The starting design is a 123-residue nanobody that sits with all three CDR loops against a glutamate-rich helix and the adjoining loop of its target, a DUF4404 family protein from Vibrionaceae.

Target: MNQNVENAIQQVLDQIDDSPVMSVLAGVLKSQIDRQKVELEELLAAREQGLLTGDEFEVELEREKLIAEAEVLTAQIATKAEVQKAVNKAFNVLLKSVAV

Starting nanobody: QVKLEESGGGSVQAGGSLRLSCAASGHTYSTAIMGWFRQVPGKEREGVARISISRGYIWYADSVRDRFTISQDNAKNTVYLQMNSLKLEDTAIYYCTLYLFLSGGSSGSITVWGQGTQVTVSS

The two are predicted to dock like this:
């Protein structure tokens, strides 16, 4: 399950790596997602195993997304808009991984 | 190597209560989903209850909702199933399960099964 999701996240991060600043942002965001990996994997498994509804999963995933956004902003690498765009793209991979 | 040890099964009259325990031994990963399945001989196994160990998300089958309660004691690596208001149709072999999710693809997800414990409800 997680290897395909990890690969898709990496592909998204590779696509935003189009300048020196965005290369640093992609790296910092990847590191932040890795720090949240256990929590994110529990959310994915809970959705797949029926412990969370789709709506409950989205609420929990949004909470994790806001944590990642806040942590990446603390690094002062990119604008809020750039960070939000990158974080949204990466977390859309997670959202879609449990939907057909 | 993770092993599951069930206890607490036995015989009880309808309307009675039993508490099943499942202790996980060996190295327990930081995130897992534990739960219970049951099987009546000649029928397929069915899920009864599940709990995510870290976040505490809980699921119950409709047939047991409001009668059964799943809980955990993380200090003992143990999950409990409190079964109240037992019915004849609750008679089955109850299996503890542990679903481990690990980073790095599908090979990092496994399900461990206990040996099963008999629950018999009589009128």
């Amino acid at each position: 399950m997680n290897q395909n999701v990890e690969n898709a996240i990496q592909q998204v991060l590779d696509q935003i790596d189009d300048s020196p600043v965005m290369s640093v942002l992609a790296g910092v965001l990847k590191s932040q997602i890795d720090r949240q990996k256990v929590e994110l994997e529990e959310l994915l498994a809970a959705r797949e195993q029926g412990l969370l509804t789709g709506d409950e999963f989205e609420v929990e995933l949004e909470r994790e997304k806001l944590i990642a956004e806040a942590e990446v902003l603390t690094a002062q690498i990119a604008t809020k808009a750039e960070v939000q765009k990158a974080v949204n793209k990466a977390f859309n991979v997670l959202l879609k991984s449990v939907a057909v | 190597q993770v092993k599951l040890e069930e206890s607490g099964g036995g015989s009880v009259q309808a309307g009675g209560s039993l508490r099943l325990s499942c202790a996980a031994s060996g190295h327990t990963y930081s995130t897992a989903i534990m739960g219970w399945f049951r099987q009546v001989p000649g029928k397929e196994r069915e899920g009864v209850a599940r709990i995510s160990i870290s976040r505490g998300y809980i699921w119950y089958a409709d047939s047991v909702r409001d009668r059964f309660t799943i809980s955990q004691d993380n200090a003992k690596n143990t999950v409990y199933l409190q079964m109240n208001s037992l019915k004849l149709e609750d008679t089955a072999i109850y299996y503890c399960t542990l679903y481990l999710f690990l980073s790095g693809g599908s090979s990092g997800s496994i399900t461990v099964w206990g040996q099963g414990t008999q629950v018999t409800v009589s009128s």

Nothing here was measured: structures and binding effects alike are computational predictions. Numbering runs sequentially along each chain and follows no antibody scheme.

The nanobody's Ser52, Ser54 and Arg55 hydrogen-bond to target Glu42, while its Tyr57 lies on a nonpolar patch formed by target Leu43, Ala46, Leu51 and Leu52. Ile33, Tyr99 and Phe101 of the nanobody gather around target Ala45.

## Candidate 1

R55M removes a CDR2 arginine that forms salt bridges with target Glu39, Glu60 and Glu64 but sits near target Arg63. Computed binding is essentially unchanged, and the mutation is dropped. Met55 rests against target Glu39 and Glu42 and keeps the backbone hydrogen bond to the latter. Packing and relief from repulsion may offset the lost bridges.

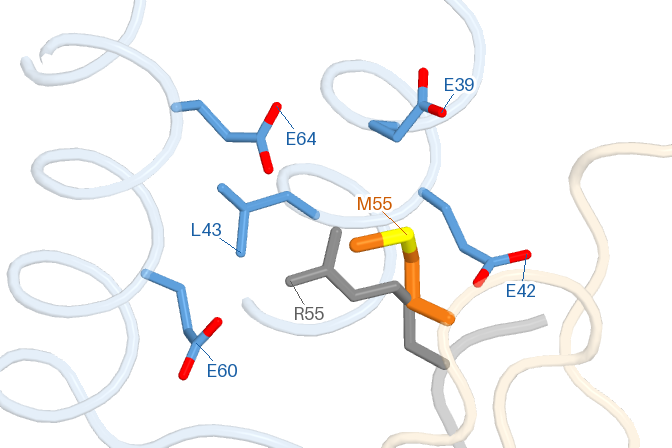
R55M, with the old side chain gray, the new one orange, and target residues including Glu39, Glu42 and Glu60 blue. In every panel, a dashed line is a polar contact in that particular model; a bond that most other predictions lack is treated as absent in the text.

## Candidate 2

S106E adds an acid at a CDR3 position with no stable target contact. Computed binding goes down. No reliable pose emerges, though a negative charge plausibly suits this acidic surface poorly.

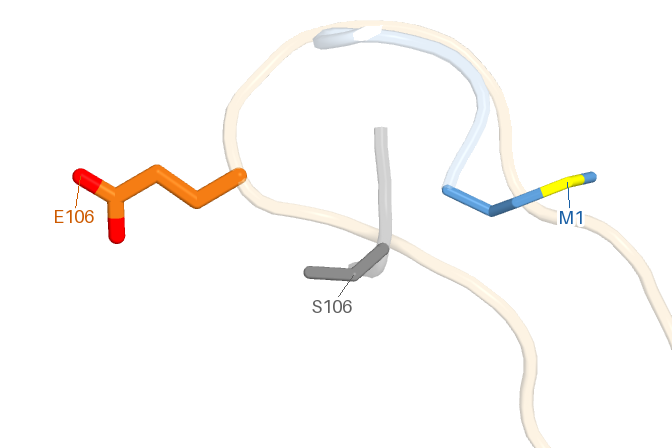
S106E overlaid on the earlier pose, with target Met1.

## Candidate 3

S52V and S54H replace the serines bonded to target Glu42, and I58R changes a residue that grazes target Leu51. Together they lower computed binding and leave the pose uncertain. Losing the hydroxyls could matter, but no mutation is isolated.

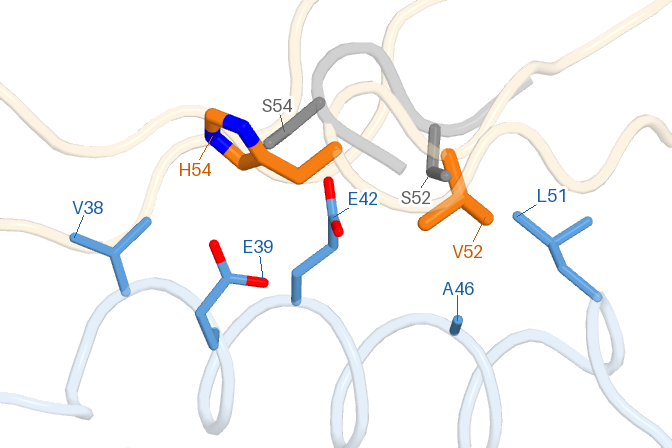
S52V and S54H with target Val38, Glu39 and Glu42.

## Candidate 4

I33Y enlarges the CDR1 side chain lying against target Ala45, Gln49 and Leu51. Computed binding falls, and the nanobody has no convincing placement. The ring is probably too bulky for this spot.

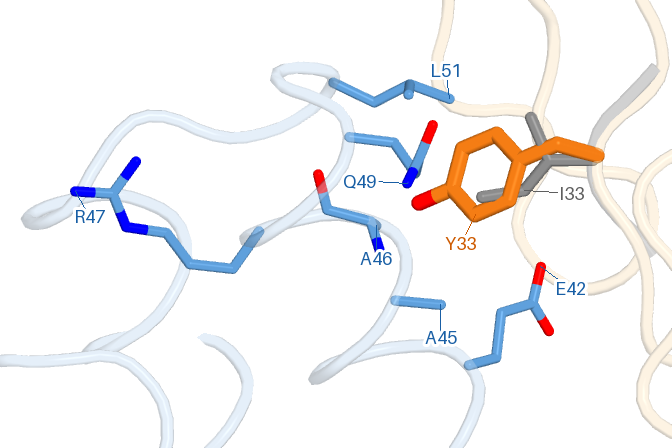
I33Y overlaid on the earlier pose, with target Ala45, Gln49 and Leu51.

## Candidate 5

S106I makes the uninvolved CDR3 serine hydrophobic. Computed binding stays about level, so the start remains the best design so far. Ile106 reaches target Leu44 and Val98, but nanobody Ser52 and Ser54 lose hydrogen bonds to target Glu42, perhaps cancelling the gain.

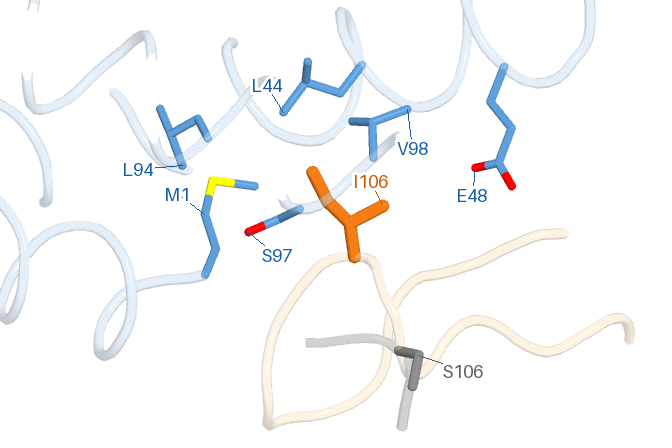
S106I with target Leu44 and Val98, the old binder overlaid on the new pose.

## Candidate 6

I33Y, over target Ala45, now comes with S52E, at a hydrogen-bond partner of target Glu42, and I58W, at the fringe of target Leu51. Computed binding drops sharply. The pose is unresolved, but an acid facing Glu42 could compound the cost of the tyrosine.

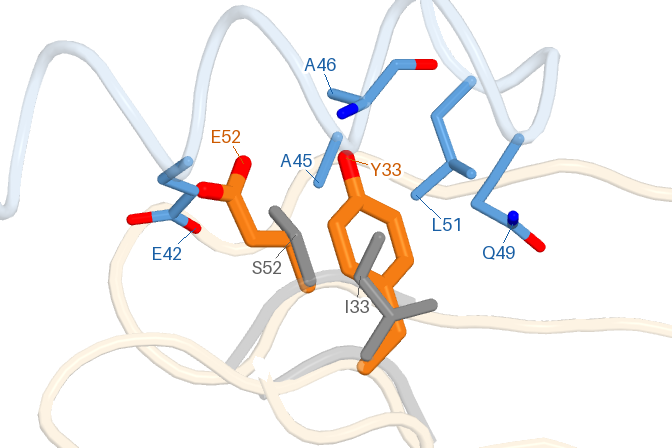
I33Y and S52E overlaid on the earlier pose, with target Glu42, Ala45 and Leu51.

## Candidate 7

R50W replaces an arginine that bonds to the backbone of target Gln49 and touches Leu51, while Y99T removes a ring from target Ala45 and Gln49. The pair sends computed binding far down, with no dependable pose. Both disturb the neighbors of Gln49, and either could be responsible.

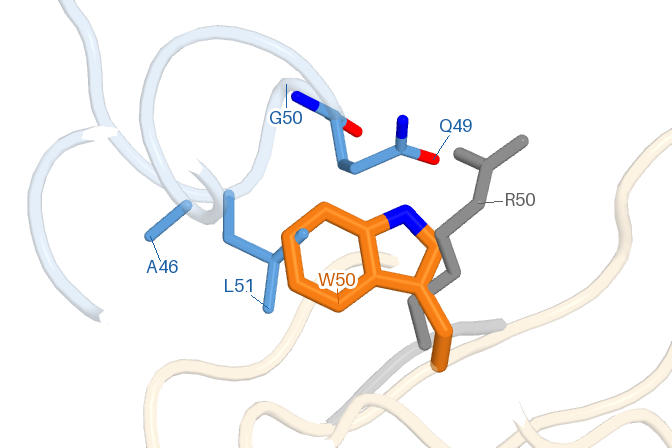
R50W overlaid on the earlier pose, with target Gln49, Gly50 and Leu51.

## Candidate 8

I58V trims a marginal neighbor of target Leu51, and F101N replaces the ring covering target Glu41, Glu42 and Ala45. Computed binding declines. Without a trustworthy pose, the lost aromatic surface is only the likelier suspect.

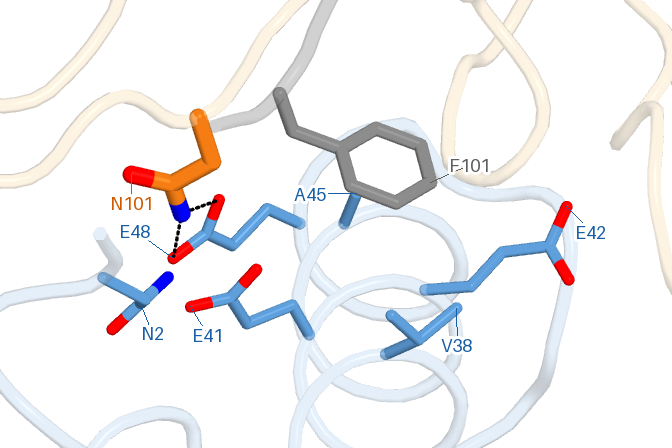
F101N with target Glu41, Glu42 and Ala45.

## Candidate 9

T31S shortens a residue touching target Val38 and Glu42, Y57W replaces the tyrosine that covers the nonpolar patch and bonds to target Glu60, and S107G alters a position without lasting contacts. Computed binding goes up, making this the best design so far, with all three mutations carried forward.

Trp57 covers the same target residues without the hydrogen bond, Ser31 keeps target Val38, and Gly107 stays uninvolved. The broader indole may bury the leucines better, although the mutations are not separated.

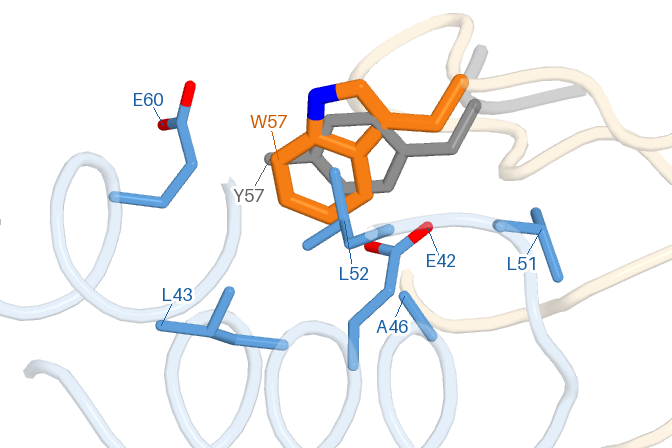
Y57W with target Leu43, Ala46, Leu51, Leu52 and Glu60.

## Candidate 10

S30L changes a residue that brushes target Val38, and W57N takes the indole off the nonpolar patch. There is a steep fall in computed binding, and no clear pose. A small polar amide is presumably poor cover for leucines, though Leu30 may contribute.

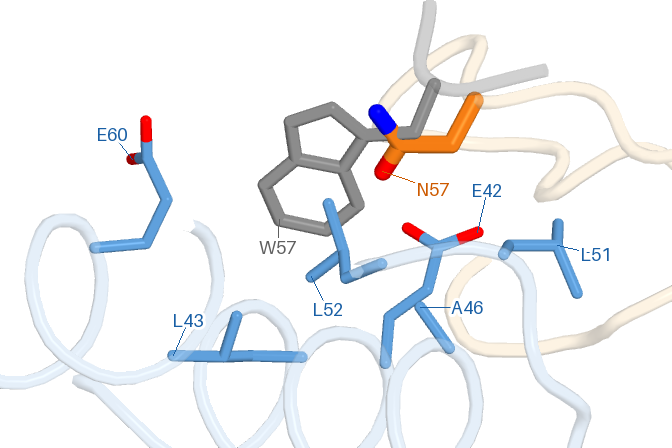
W57N with target Leu43, Leu51 and Leu52.

## Candidate 11

I33Q replaces the isoleucine on target Ala45, and S54R replaces a serine bonded to target Glu42. Computed binding goes down. Yet Gln33 bonds to the backbone of target Ala45, and Arg54 forms salt bridges with target Glu39 and Glu42. Nanobody Trp59 and Phe101 lose some packing, but the contacts do not clearly explain the decline.

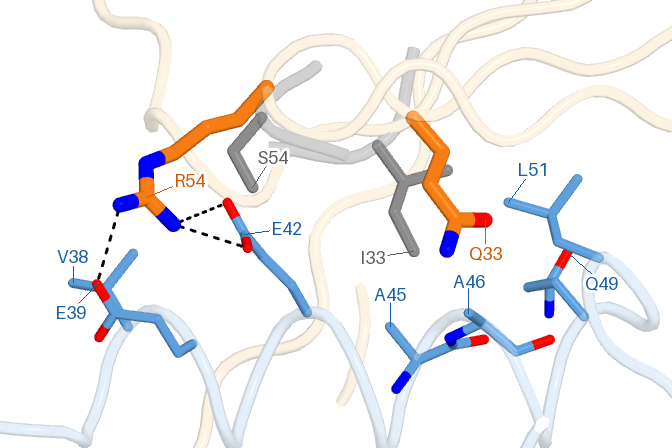
I33Q and S54R with target Glu39, Glu42 and Ala45.

## Candidate 12

A32G alters a slight contact with target Glu42, W57Y restores tyrosine on the nonpolar patch, and Y99T removes the ring on target Ala45 and Gln49. The combination brings computed binding down. Gly32 gains a backbone bond to target Glu42, and Tyr57 bonds to target Glu60 but misses Leu43 and Ala46. Thr99 makes no stable contact. Lost packing may outweigh the added hydrogen bonds.

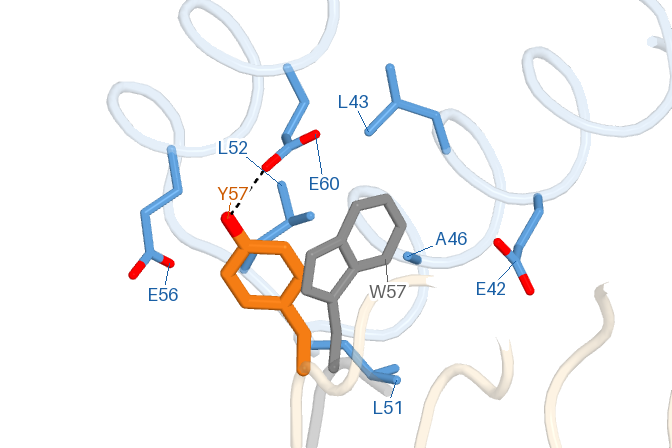
W57Y with target Leu51, Leu52, Glu56 and Glu60.

## Candidate 13

W57M puts a flexible chain where the indole covers the patch, and S106H changes a serine that now skims target Gln3. Computed binding plunges. The pose shifts, Met57 fails to reach target Leu43 and Glu60, and His106 finds no lasting partner. Nanobody Phe101 also leaves target Glu41 and Glu42. Hydrophobicity alone may be insufficient at position 57, though the histidine could share the blame.

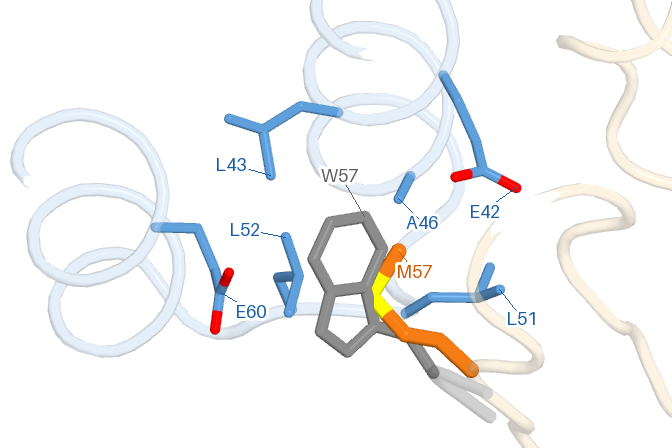
W57M with target Leu43, Ala46, Leu51 and Leu52.

## Candidate 14

S30I, I33T and F101Y change, respectively, a faint contact with target Val38, the isoleucine on target Ala45, and the ring over target Glu41, Glu42 and Ala45. Computed binding ends up far lower. The pose is undetermined, but adding hydroxyls at two nonpolar packing positions is a plausible cause.

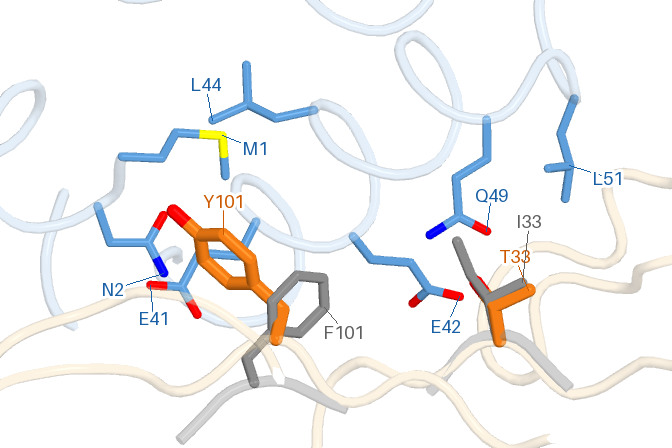
F101Y and I33T overlaid on the earlier pose, with target Glu41, Glu42 and Gln49.

## Candidate 15

S52L replaces a serine that, in the best design so far, touches target Glu42 without a hydrogen bond. Computed binding rises, and the mutation is kept.

Leu52 also lies against that glutamate. Nanobody Arg50 gains a hydrogen bond to target Gln49 and Arg55 a salt bridge to target Glu42, while some packing on target Leu51 and Ala45 is lost. Leucine may cover the glutamate's aliphatic stem better. Valine was tried only with other mutations, and while the serine still made its bond, so it offers no clean comparison.

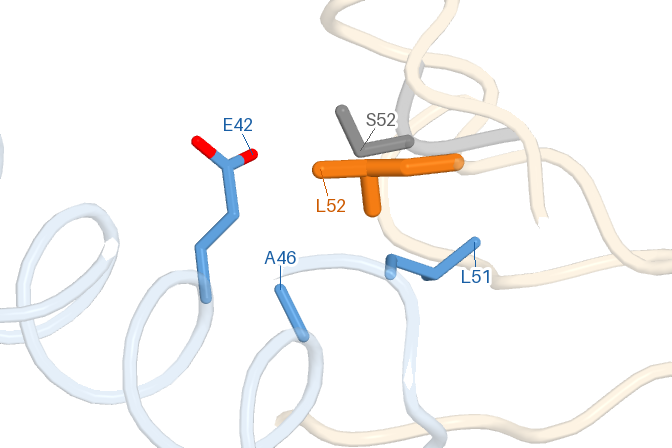
S52L with target Glu42, Ala46 and Leu51.

## Candidate 16

I53L in CDR2 and G105P in CDR3 change residues without persistent target contacts. Computed binding goes up, and both are retained. Neither new residue engages the target, but nanobody Ser31 now bonds to target Glu42 and Tyr99 to target Glu48, while the bridge from Arg55 to target Glu42 disappears. The effect is probably indirect, perhaps through loop shape or stiffening by proline.

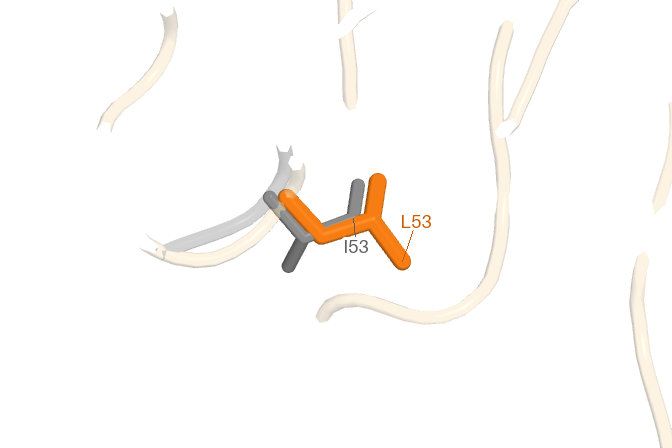
I53L, with no target residue near enough to draw.

## The resulting design

Candidate 16 is the best overall. It carries T31S, S52L, I53L, Y57W, G105P and S107G, with a confidently modelled interface and computed binding far above the start.

Final nanobody: QVKLEESGGGSVQAGGSLRLSCAASGHTYSSAIMGWFRQVPGKEREGVARILLSRGWIWYADSVRDRFTISQDNAKNTVYLQMNSLKLEDTAIYYCTLYLFLSGPSGGSITVWGQGTQVTVSS

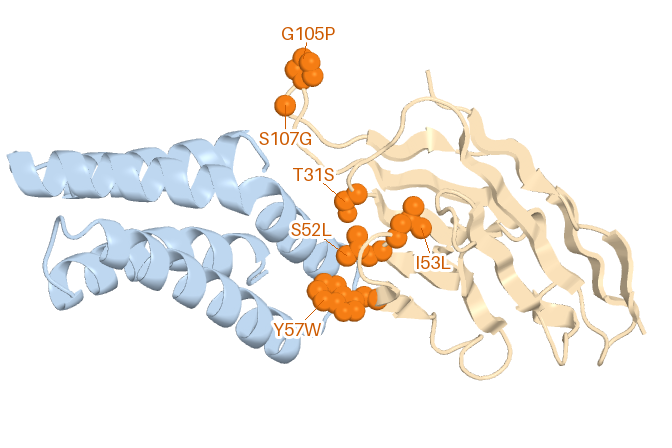
The final complex, with the target pale blue, the nanobody pale orange, and side chains that differ from the start as orange spheres.

The predictions favor a broad aromatic at binder position 57, with tryptophan spanning target Leu43, Ala46, Leu51 and Leu52. They favor leucine at 52 against target Glu42, and keeping the binder's nonpolar Ile33 and Phe101 over target Ala45. Binder Trp59 and Leu102 extend this packing, though neither was varied.

Polar groups surround that core. The binder's Ser31 and Ser54 bond to target Glu42, its Ser103 to Glu41, its Arg50 to Gln49 and its Tyr99 to Glu48. Its Arg55 pairs with target Glu60, although that charge was dispensable in the starting design.

The predictions disfavor tyrosine at binder position 33 and glutamate at 106. Less certainly, because the mutations came in groups, they argue against nonaromatic residues at 57, polar replacements at 33 or 101, an acid at 52, and giving up Arg50, Ser54 or Tyr99. On this acidic target, extra salt bridges do not guarantee higher computed binding, and well-fitted nonpolar packing appears the better guide.